# Mutations in a minibinder against an Asgard group lipoyl-binding domain-containing protein

Target, a lipoyl-binding domain-containing protein from the Asgard group: MTMEKKYLVNIDGMELELQQIKDSIKIGKKTVKPEVIFNGKYYRVYLDGKEFKVEFKEDAVFLDGKEVDFNFRLAPQIMGKKESMASKKKAAIRAAIPGKIVEVKCSVGEIVKDQQCLLVLESMKMRNEILAPIAGTVEKILVNVGDQVKTRQLLLSILKK

Starting binder: QSKIKEFKKLLKKAKKKGKGPFILSIFVLFLQYLIEEEEKISEKERERKIEKFLKFLESIINQ

All structures and binding outcomes described here were predicted by computation, and none was measured.

## Design 1: lysine 8 to isoleucine, leucine 24 to alanine, phenylalanine 27 to tryptophan, isoleucine 60 to asparagine

This design came out behind the starting binder in the prediction. Binder Trp27 exchanged target Phe56 and Phe70 for Val68, while the shortened Ala24 lost target Val36. The pose shifted, possibly to accommodate the larger ring, and hydrogen bonds to target Asp59 and Asn71 disappeared.

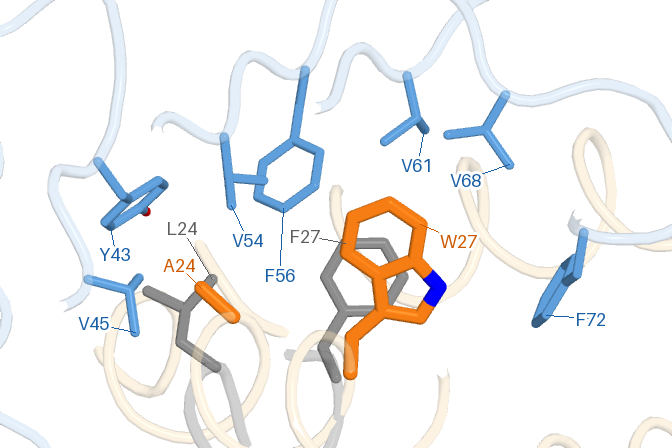
Phenylalanine 27 to tryptophan and leucine 24 to alanine (old side chains gray, new orange), with target Tyr43, Phe56 and Val61 (blue). Throughout, dashed lines are the polar contacts of just the one model drawn; a bond that most other predictions lack is treated as absent in the text.

## Design 2: serine 2 to histidine, lysine 15 to tryptophan, valine 28 to leucine, glutamate 47 to leucine

The prediction put this variant behind the start. Binder positions 2 and 15 gave up hydrogen bonds to target Asp59 and Tyr43, a plausible cost. The longer Leu28 touched target Leu63 instead of Leu47.

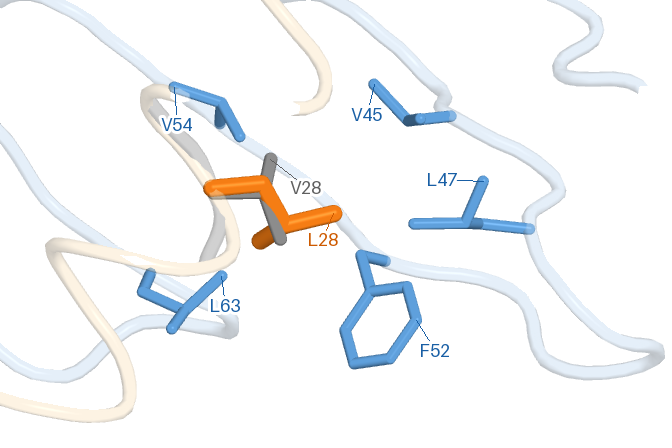
Valine 28 to leucine, with target Val45, Leu47, Phe52 and Leu63.

## Design 3: lysine 3 to arginine, isoleucine 4 to valine, leucine 29 to tyrosine, glutamine 32 to lysine

This combination came out ahead in the prediction and became the running best. Binder Tyr29 kept target Ile27 and added Leu47, suggesting that its ring covered more hydrophobic surface. Val4 and Lys32 preserved their predecessors' contacts, and Arg3 traded target Phe72 for further contact with Asn71. No mutation's contribution was isolated.

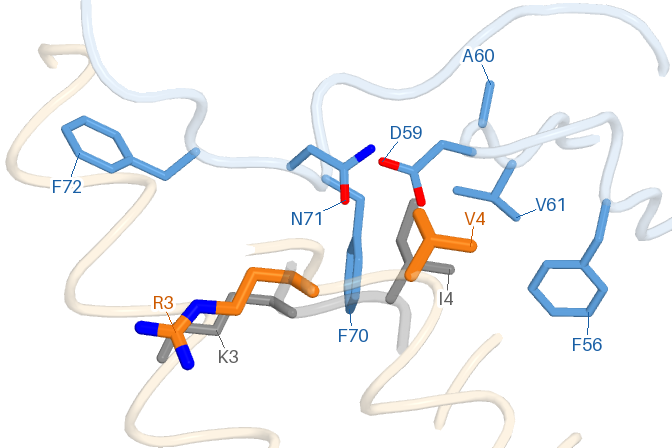
Isoleucine 4 to valine and lysine 3 to arginine, with target Phe56, Phe70 and Asn71.

## Design 4: arginine 3 to tyrosine, lysine 49 to arginine, lysine 52 to serine, glutamine 63 to asparagine

Against design 3, these mutations fell behind in the prediction. Binder Tyr3 reached target Phe72 and Arg73, but backbone hydrogen bonding to target Asn71 vanished. Ser52 lost the salt bridge to target Asp12, and Asn63 the hydrogen bond to target Tyr7. These polar losses may have outweighed the added packing.

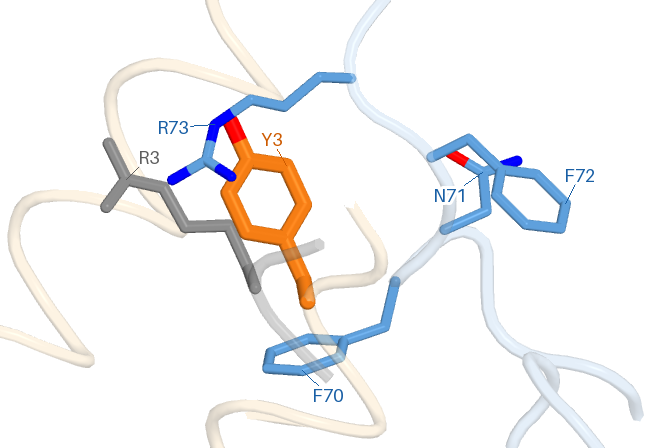
Arginine 3 to tyrosine, with target Phe70 through Arg73.

## Design 5: leucine 11 to aspartate, phenylalanine 30 to glutamate, tyrosine 33 to phenylalanine, phenylalanine 53 to leucine

The variant came out far behind, with no reliable predicted placement. Binder Leu11 had rested against target Tyr43, and Phe30 against target Met14 and Phe70. Carboxylates are costly to remove from water and probably suited these nonpolar contacts poorly.

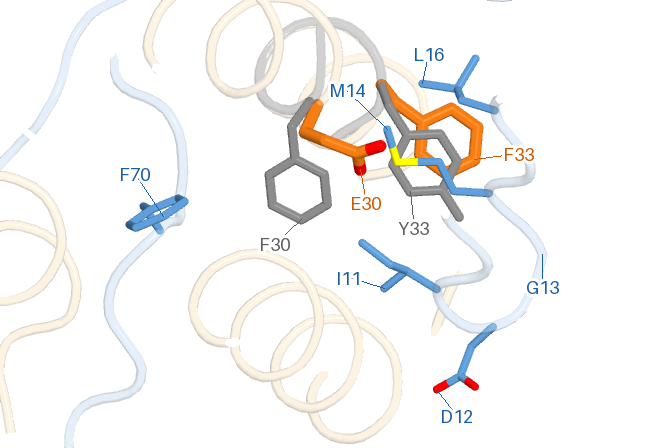
Phenylalanine 30 to glutamate and tyrosine 33 to phenylalanine, overlaid on the earlier pose near target Met14 and Phe70.

## Design 6: leucine 24 to methionine, serine 25 to alanine, lysine 32 to glutamate, lysine 49 to arginine

The prediction placed this set about level with design 3, which was retained. All four positions kept their partners, while binder Met24 added target Val54 and Ala25 added target Pro34. Position 32 touched target Phe52 with either charge, suggesting contact through its carbon chain.

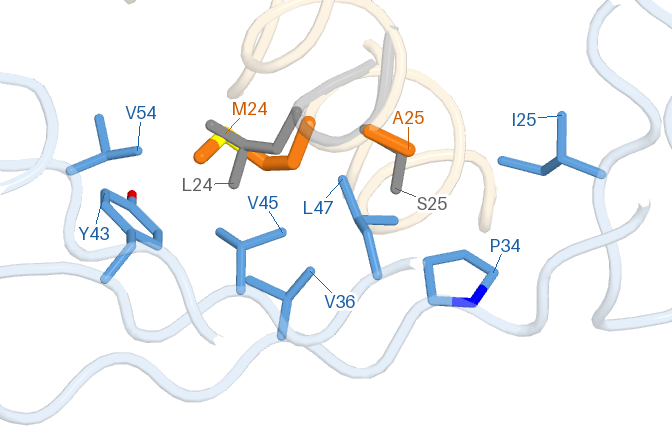
Leucine 24 to methionine and serine 25 to alanine, with target Pro34, Tyr43 and Val54.

## Design 7: isoleucine 26 to glutamine, glutamate 43 to alanine, lysine 44 to tyrosine, lysine 52 to threonine

This design trailed the running best in the prediction. In a shifted pose, binder Ala43 and Tyr44 reached target Phe72 and Leu74. That apparently did not compensate for polar Gln26 only grazing target Leu18 and Thr52 losing the salt bridge to target Asp12.

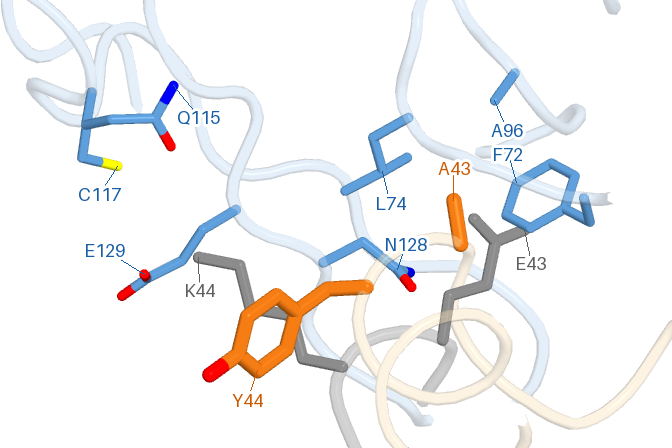
Glutamate 43 to alanine and lysine 44 to tyrosine, with target Phe72 and Leu74.

## Design 8: arginine 3 to aspartate, tyrosine 33 to arginine, isoleucine 35 to alanine, isoleucine 60 to valine

These changes came out behind in the prediction. Binder Ile35 had covered target Leu63, Lys66 and Val68, whereas alanine scarcely reached Val68, probably leaving that patch underfilled. Asp3 kept the backbone hydrogen bond to target Asn71, but Lys49 lost its bond to the backbone of target Asp12.

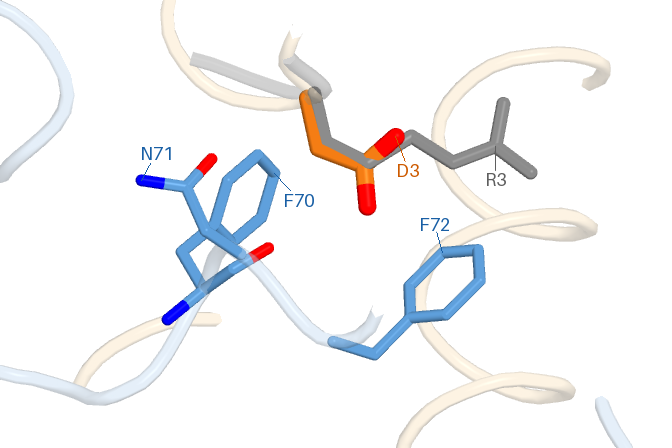
Arginine 3 to aspartate, with target Phe70, Asn71 and Phe72.

## Design 9: lysine 8 to tryptophan, tyrosine 29 to methionine, phenylalanine 30 to leucine, isoleucine 50 to phenylalanine

The prediction left this variant far behind, its position uncertain. It removed binder rings that had met target Ile27, Leu47, Met14 and Phe70, and added bulk beside target Phe56 and Phe70. Since every replacement was hydrophobic, shape may have been the problem.

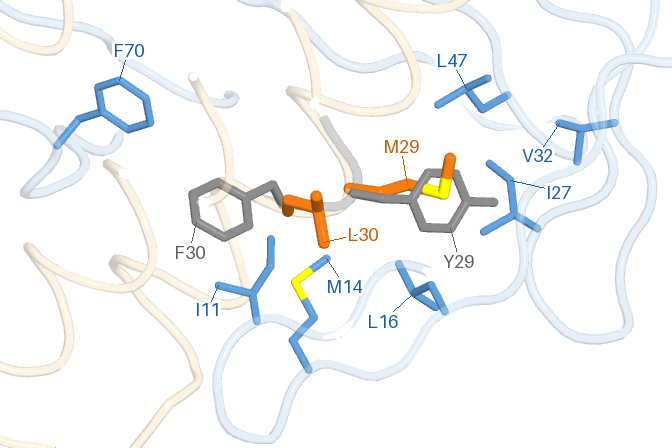
Tyrosine 29 to methionine and phenylalanine 30 to leucine, overlaid on the earlier pose near target Ile27 and Phe70.

## Design 10: phenylalanine 22 to tyrosine, leucine 31 to glutamine, arginine 46 to lysine, arginine 48 to tyrosine

This set finished far behind in the prediction. Binder Gln31 lost target Val61 and Phe70, consistent with an amide suiting that hydrophobic patch poorly, and Tyr48 forfeited a salt bridge to target Asp12. In the altered pose, Tyr22 gained target Pro34 and Lys46 paired with target Asp69.

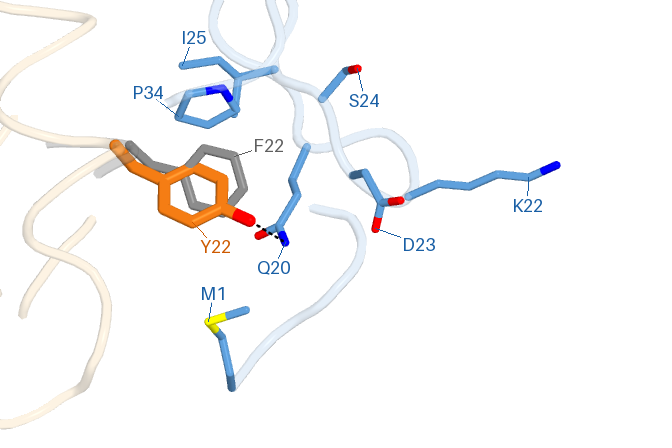
Phenylalanine 22 to tyrosine, with target Gln20, Ile25 and Pro34.

## Design 11: lysine 5 to arginine, phenylalanine 22 to methionine, lysine 49 to arginine, phenylalanine 56 to proline

Coming out ahead in the prediction, this design replaced design 3 as the running best. Binder Arg5 formed a salt bridge with target Asp59, which lysine had only brushed. Flexible Met22 kept target Ile25 and exchanged polar Gln20 for hydrophobic Leu18. Either could have helped, but neither was tested alone. Meanwhile, Arg49 left target Ile11 and Asp12, and Pro56 gave up target Tyr7, Val9 and Leu18, so the contacts explained the gain only partly.

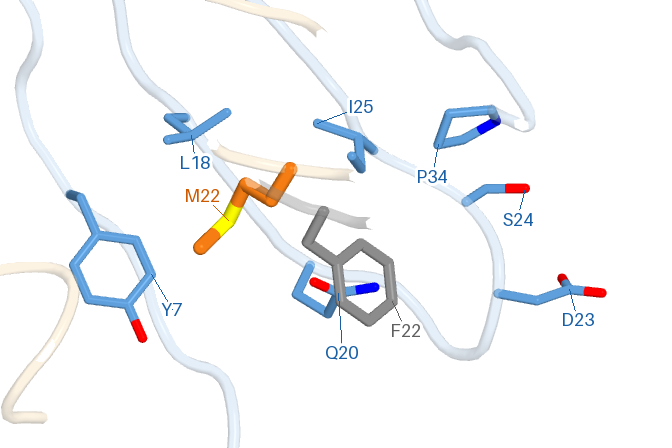
Phenylalanine 22 to methionine, with target Leu18, Gln20 and Ile25.

## Design 12: leucine 11 to isoleucine, proline 21 to aspartate, isoleucine 26 to threonine, phenylalanine 53 to methionine

This variant fell far behind design 11 and lacked a dependable predicted pose. Binder Pro21 had lain against target Pro34 and Val36, and Ile26 against target Ile11, Leu18 and Ile27. More polar replacements probably matched these hydrocarbon surfaces badly.

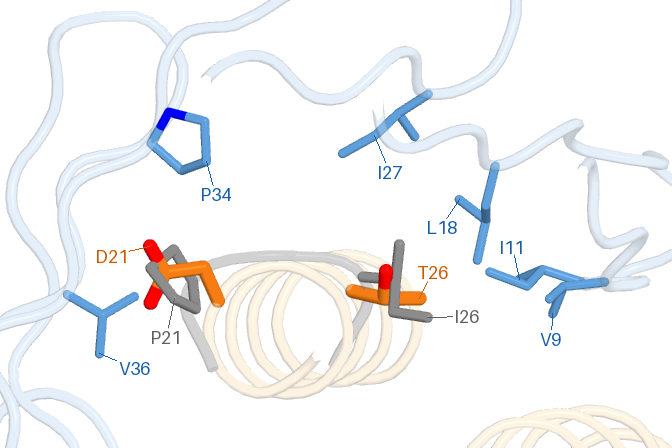
Proline 21 to aspartate and isoleucine 26 to threonine, with target Leu18, Pro34 and Val36.

## Design 13: isoleucine 26 to methionine, tyrosine 33 to leucine, glutamate 38 to glutamine, glutamine 63 to isoleucine

In the prediction, this combination came out far behind. Neutral binder Gln38 replaced a salt bridge to target Lys66 with a hydrogen bond to the backbone of target Asp69, and binder Glu37 approached the similarly charged target Asp12. Both changes may have hurt. Met26 also traded target Ile11 and Ile27 for Val9.

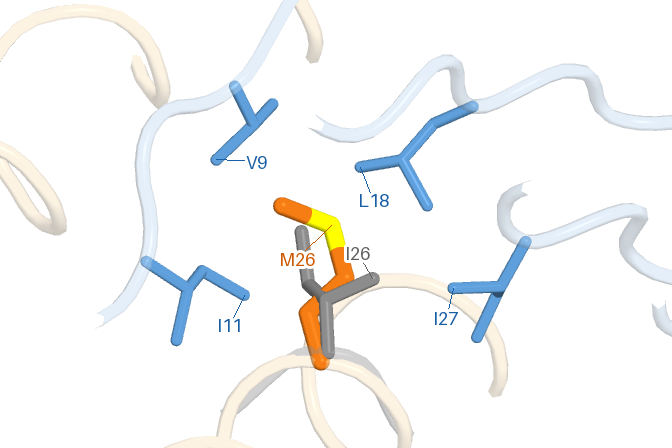
Isoleucine 26 to methionine, with target Val9, Ile11, Leu18 and Ile27.

## Design 14: arginine 3 to lysine, lysine 19 to serine, leucine 24 to valine, glutamate 39 to lysine

The design landed far behind in the prediction and could not be placed reliably. Shortening binder Leu24 may have loosened contact with target Val36 and Tyr43. Arg3 had touched target Phe70 and the other positions almost nothing, leaving the size of the drop unexplained.

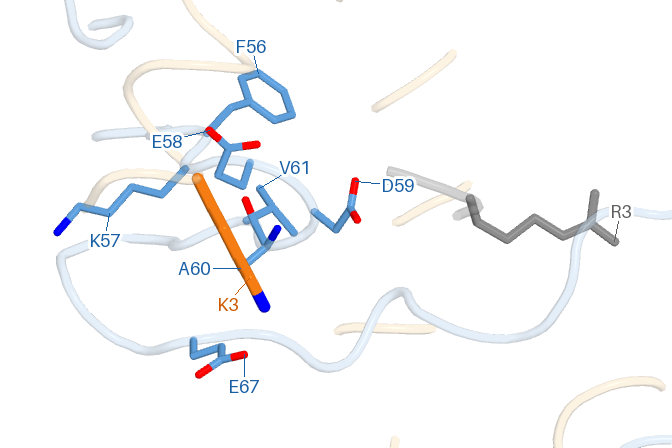
Arginine 3 to lysine, overlaid on the earlier pose, with target Glu58 and Asp59.

## Design 15: valine 4 to lysine, leucine 11 to valine, valine 28 to isoleucine, glutamate 39 to glutamine

These mutations came out far behind, yielding no trustworthy predicted complex. Binder Val4 had nestled among target Phe56, Asp59, Ala60, Val61 and Phe70, a mostly nonpolar site where lysine probably fitted poorly. Reshaping binder positions 11 and 28 may also have disturbed packing.

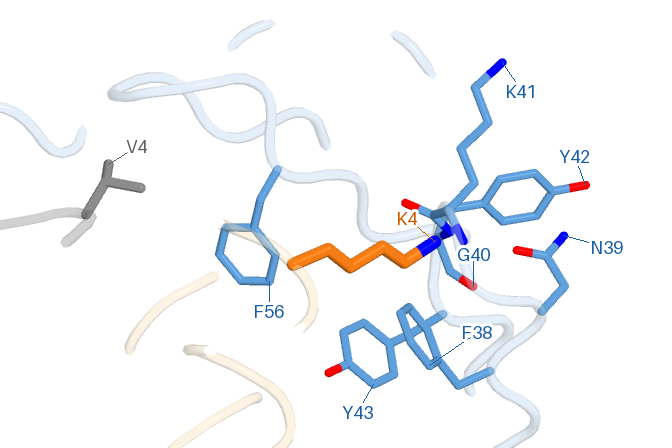
Valine 4 to lysine, overlaid on the earlier pose, with target Tyr43 and Phe56.

## Design 16: arginine 3 to lysine, lysine 15 to phenylalanine, leucine 31 to histidine, arginine 46 to phenylalanine

The prediction put this design far behind, without a settled pose. Phenylalanines could reproduce neither binder Lys15's hydrogen bond to target Tyr43 nor Arg46's salt bridge to target Asp69. His31, like glutamine earlier, introduced polarity where leucine had met target Val61, Leu63 and Val68, a likely penalty.

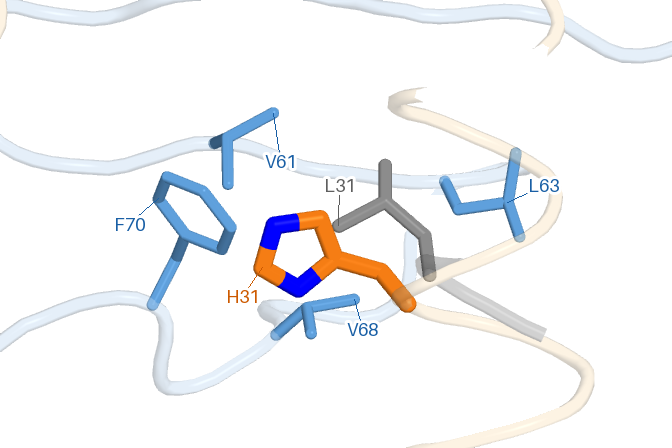
Leucine 31 to histidine, overlaid on the earlier pose near target Val61, Leu63 and Val68.

## Design 17: phenylalanine 7 to valine, lysine 32 to arginine, tyrosine 33 to leucine, arginine 46 to valine

This set ended far behind the running best, with its predicted placement unresolved. It removed the binder's Phe7 ring from beside target Phe56 and the charge that paired with target Asp69. Either loss could have contributed.

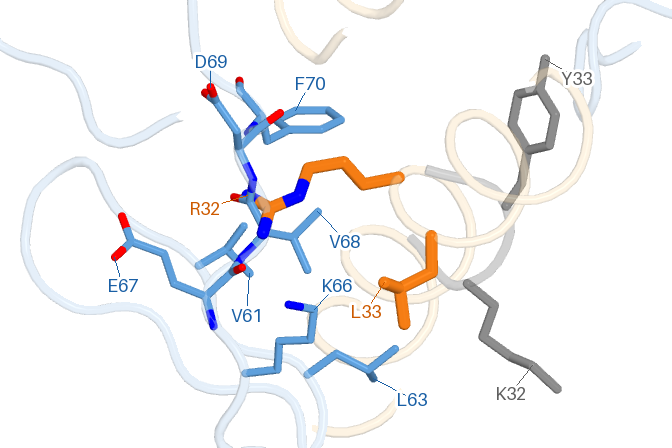
Lysine 32 to arginine and tyrosine 33 to leucine, overlaid on the earlier pose, with target Lys66 and Val68.

## Design 18: lysine 15 to arginine, valine 28 to leucine, isoleucine 35 to lysine, phenylalanine 53 to tyrosine

The variant came out far behind in the prediction, and no reliable arrangement emerged. Binder Lys35 put a charge where isoleucine had met target Leu63 and Val68, possibly also repelling target Lys66. Leu28 may have crowded the site formed by target Val45, Leu47 and Phe52.

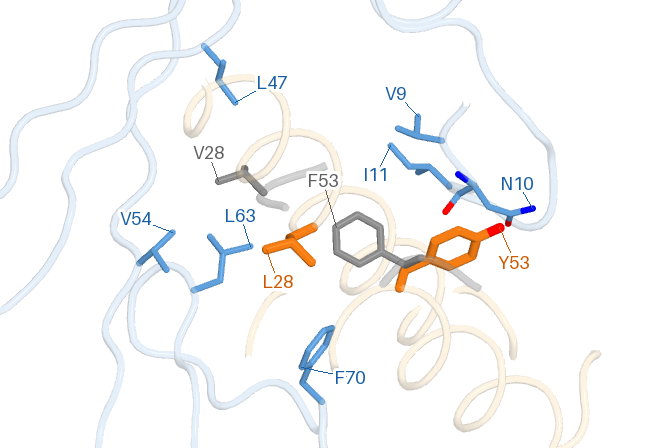
Valine 28 to leucine and phenylalanine 53 to tyrosine, overlaid on the earlier pose near target Ile11 and Leu47.

## The final binder and the target's preferences

Design 11, which also carried the mutations of design 3, was the overall best and came out far ahead of the start, with a confidently predicted interface.

Final binder: QSRVREFKKLLKKAKKKGKGPMILSIFVYFLKYLIEEEEKISEKERERRIEKFLKPLESIINQ

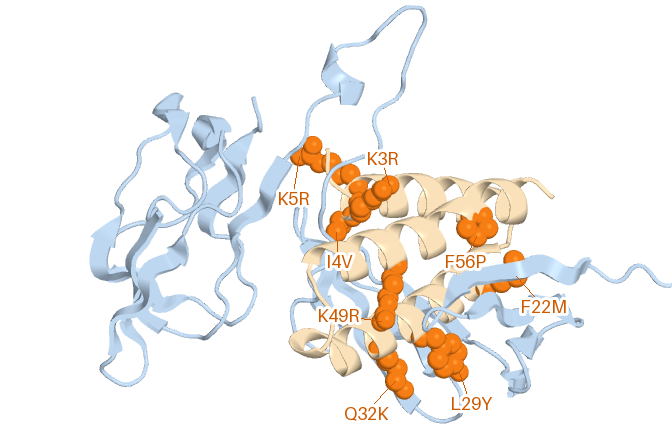
The final complex, with the target pale blue, the binder pale orange and side chains differing from the start as orange spheres.

Because mutations came in groups, preferences at single positions remained inferences. The predictions favored a hydrophobic second binder helix lying across the target's strands, with aliphatic Pro21, Met22, Ile26, Val28, Leu31 and Ile35, leucine or methionine at 24, and aromatic Phe27, Tyr29 and Phe30. On the first helix, they favored compact Val4, aromatic Phe7 and Leu11 around target Phe56.

Around that core, the favored binder paired Arg5 with target Asp59, Glu38 with target Lys66, and Arg46 with target Asp69, while Lys15 hydrogen-bonded to target Tyr43. The predictions disfavored designs that broke these pairings, placed polar or charged groups at binder positions 4, 11, 21, 26, 30, 31 or 35, shortened Leu24 or Ile35, or enlarged Phe27 or Val28.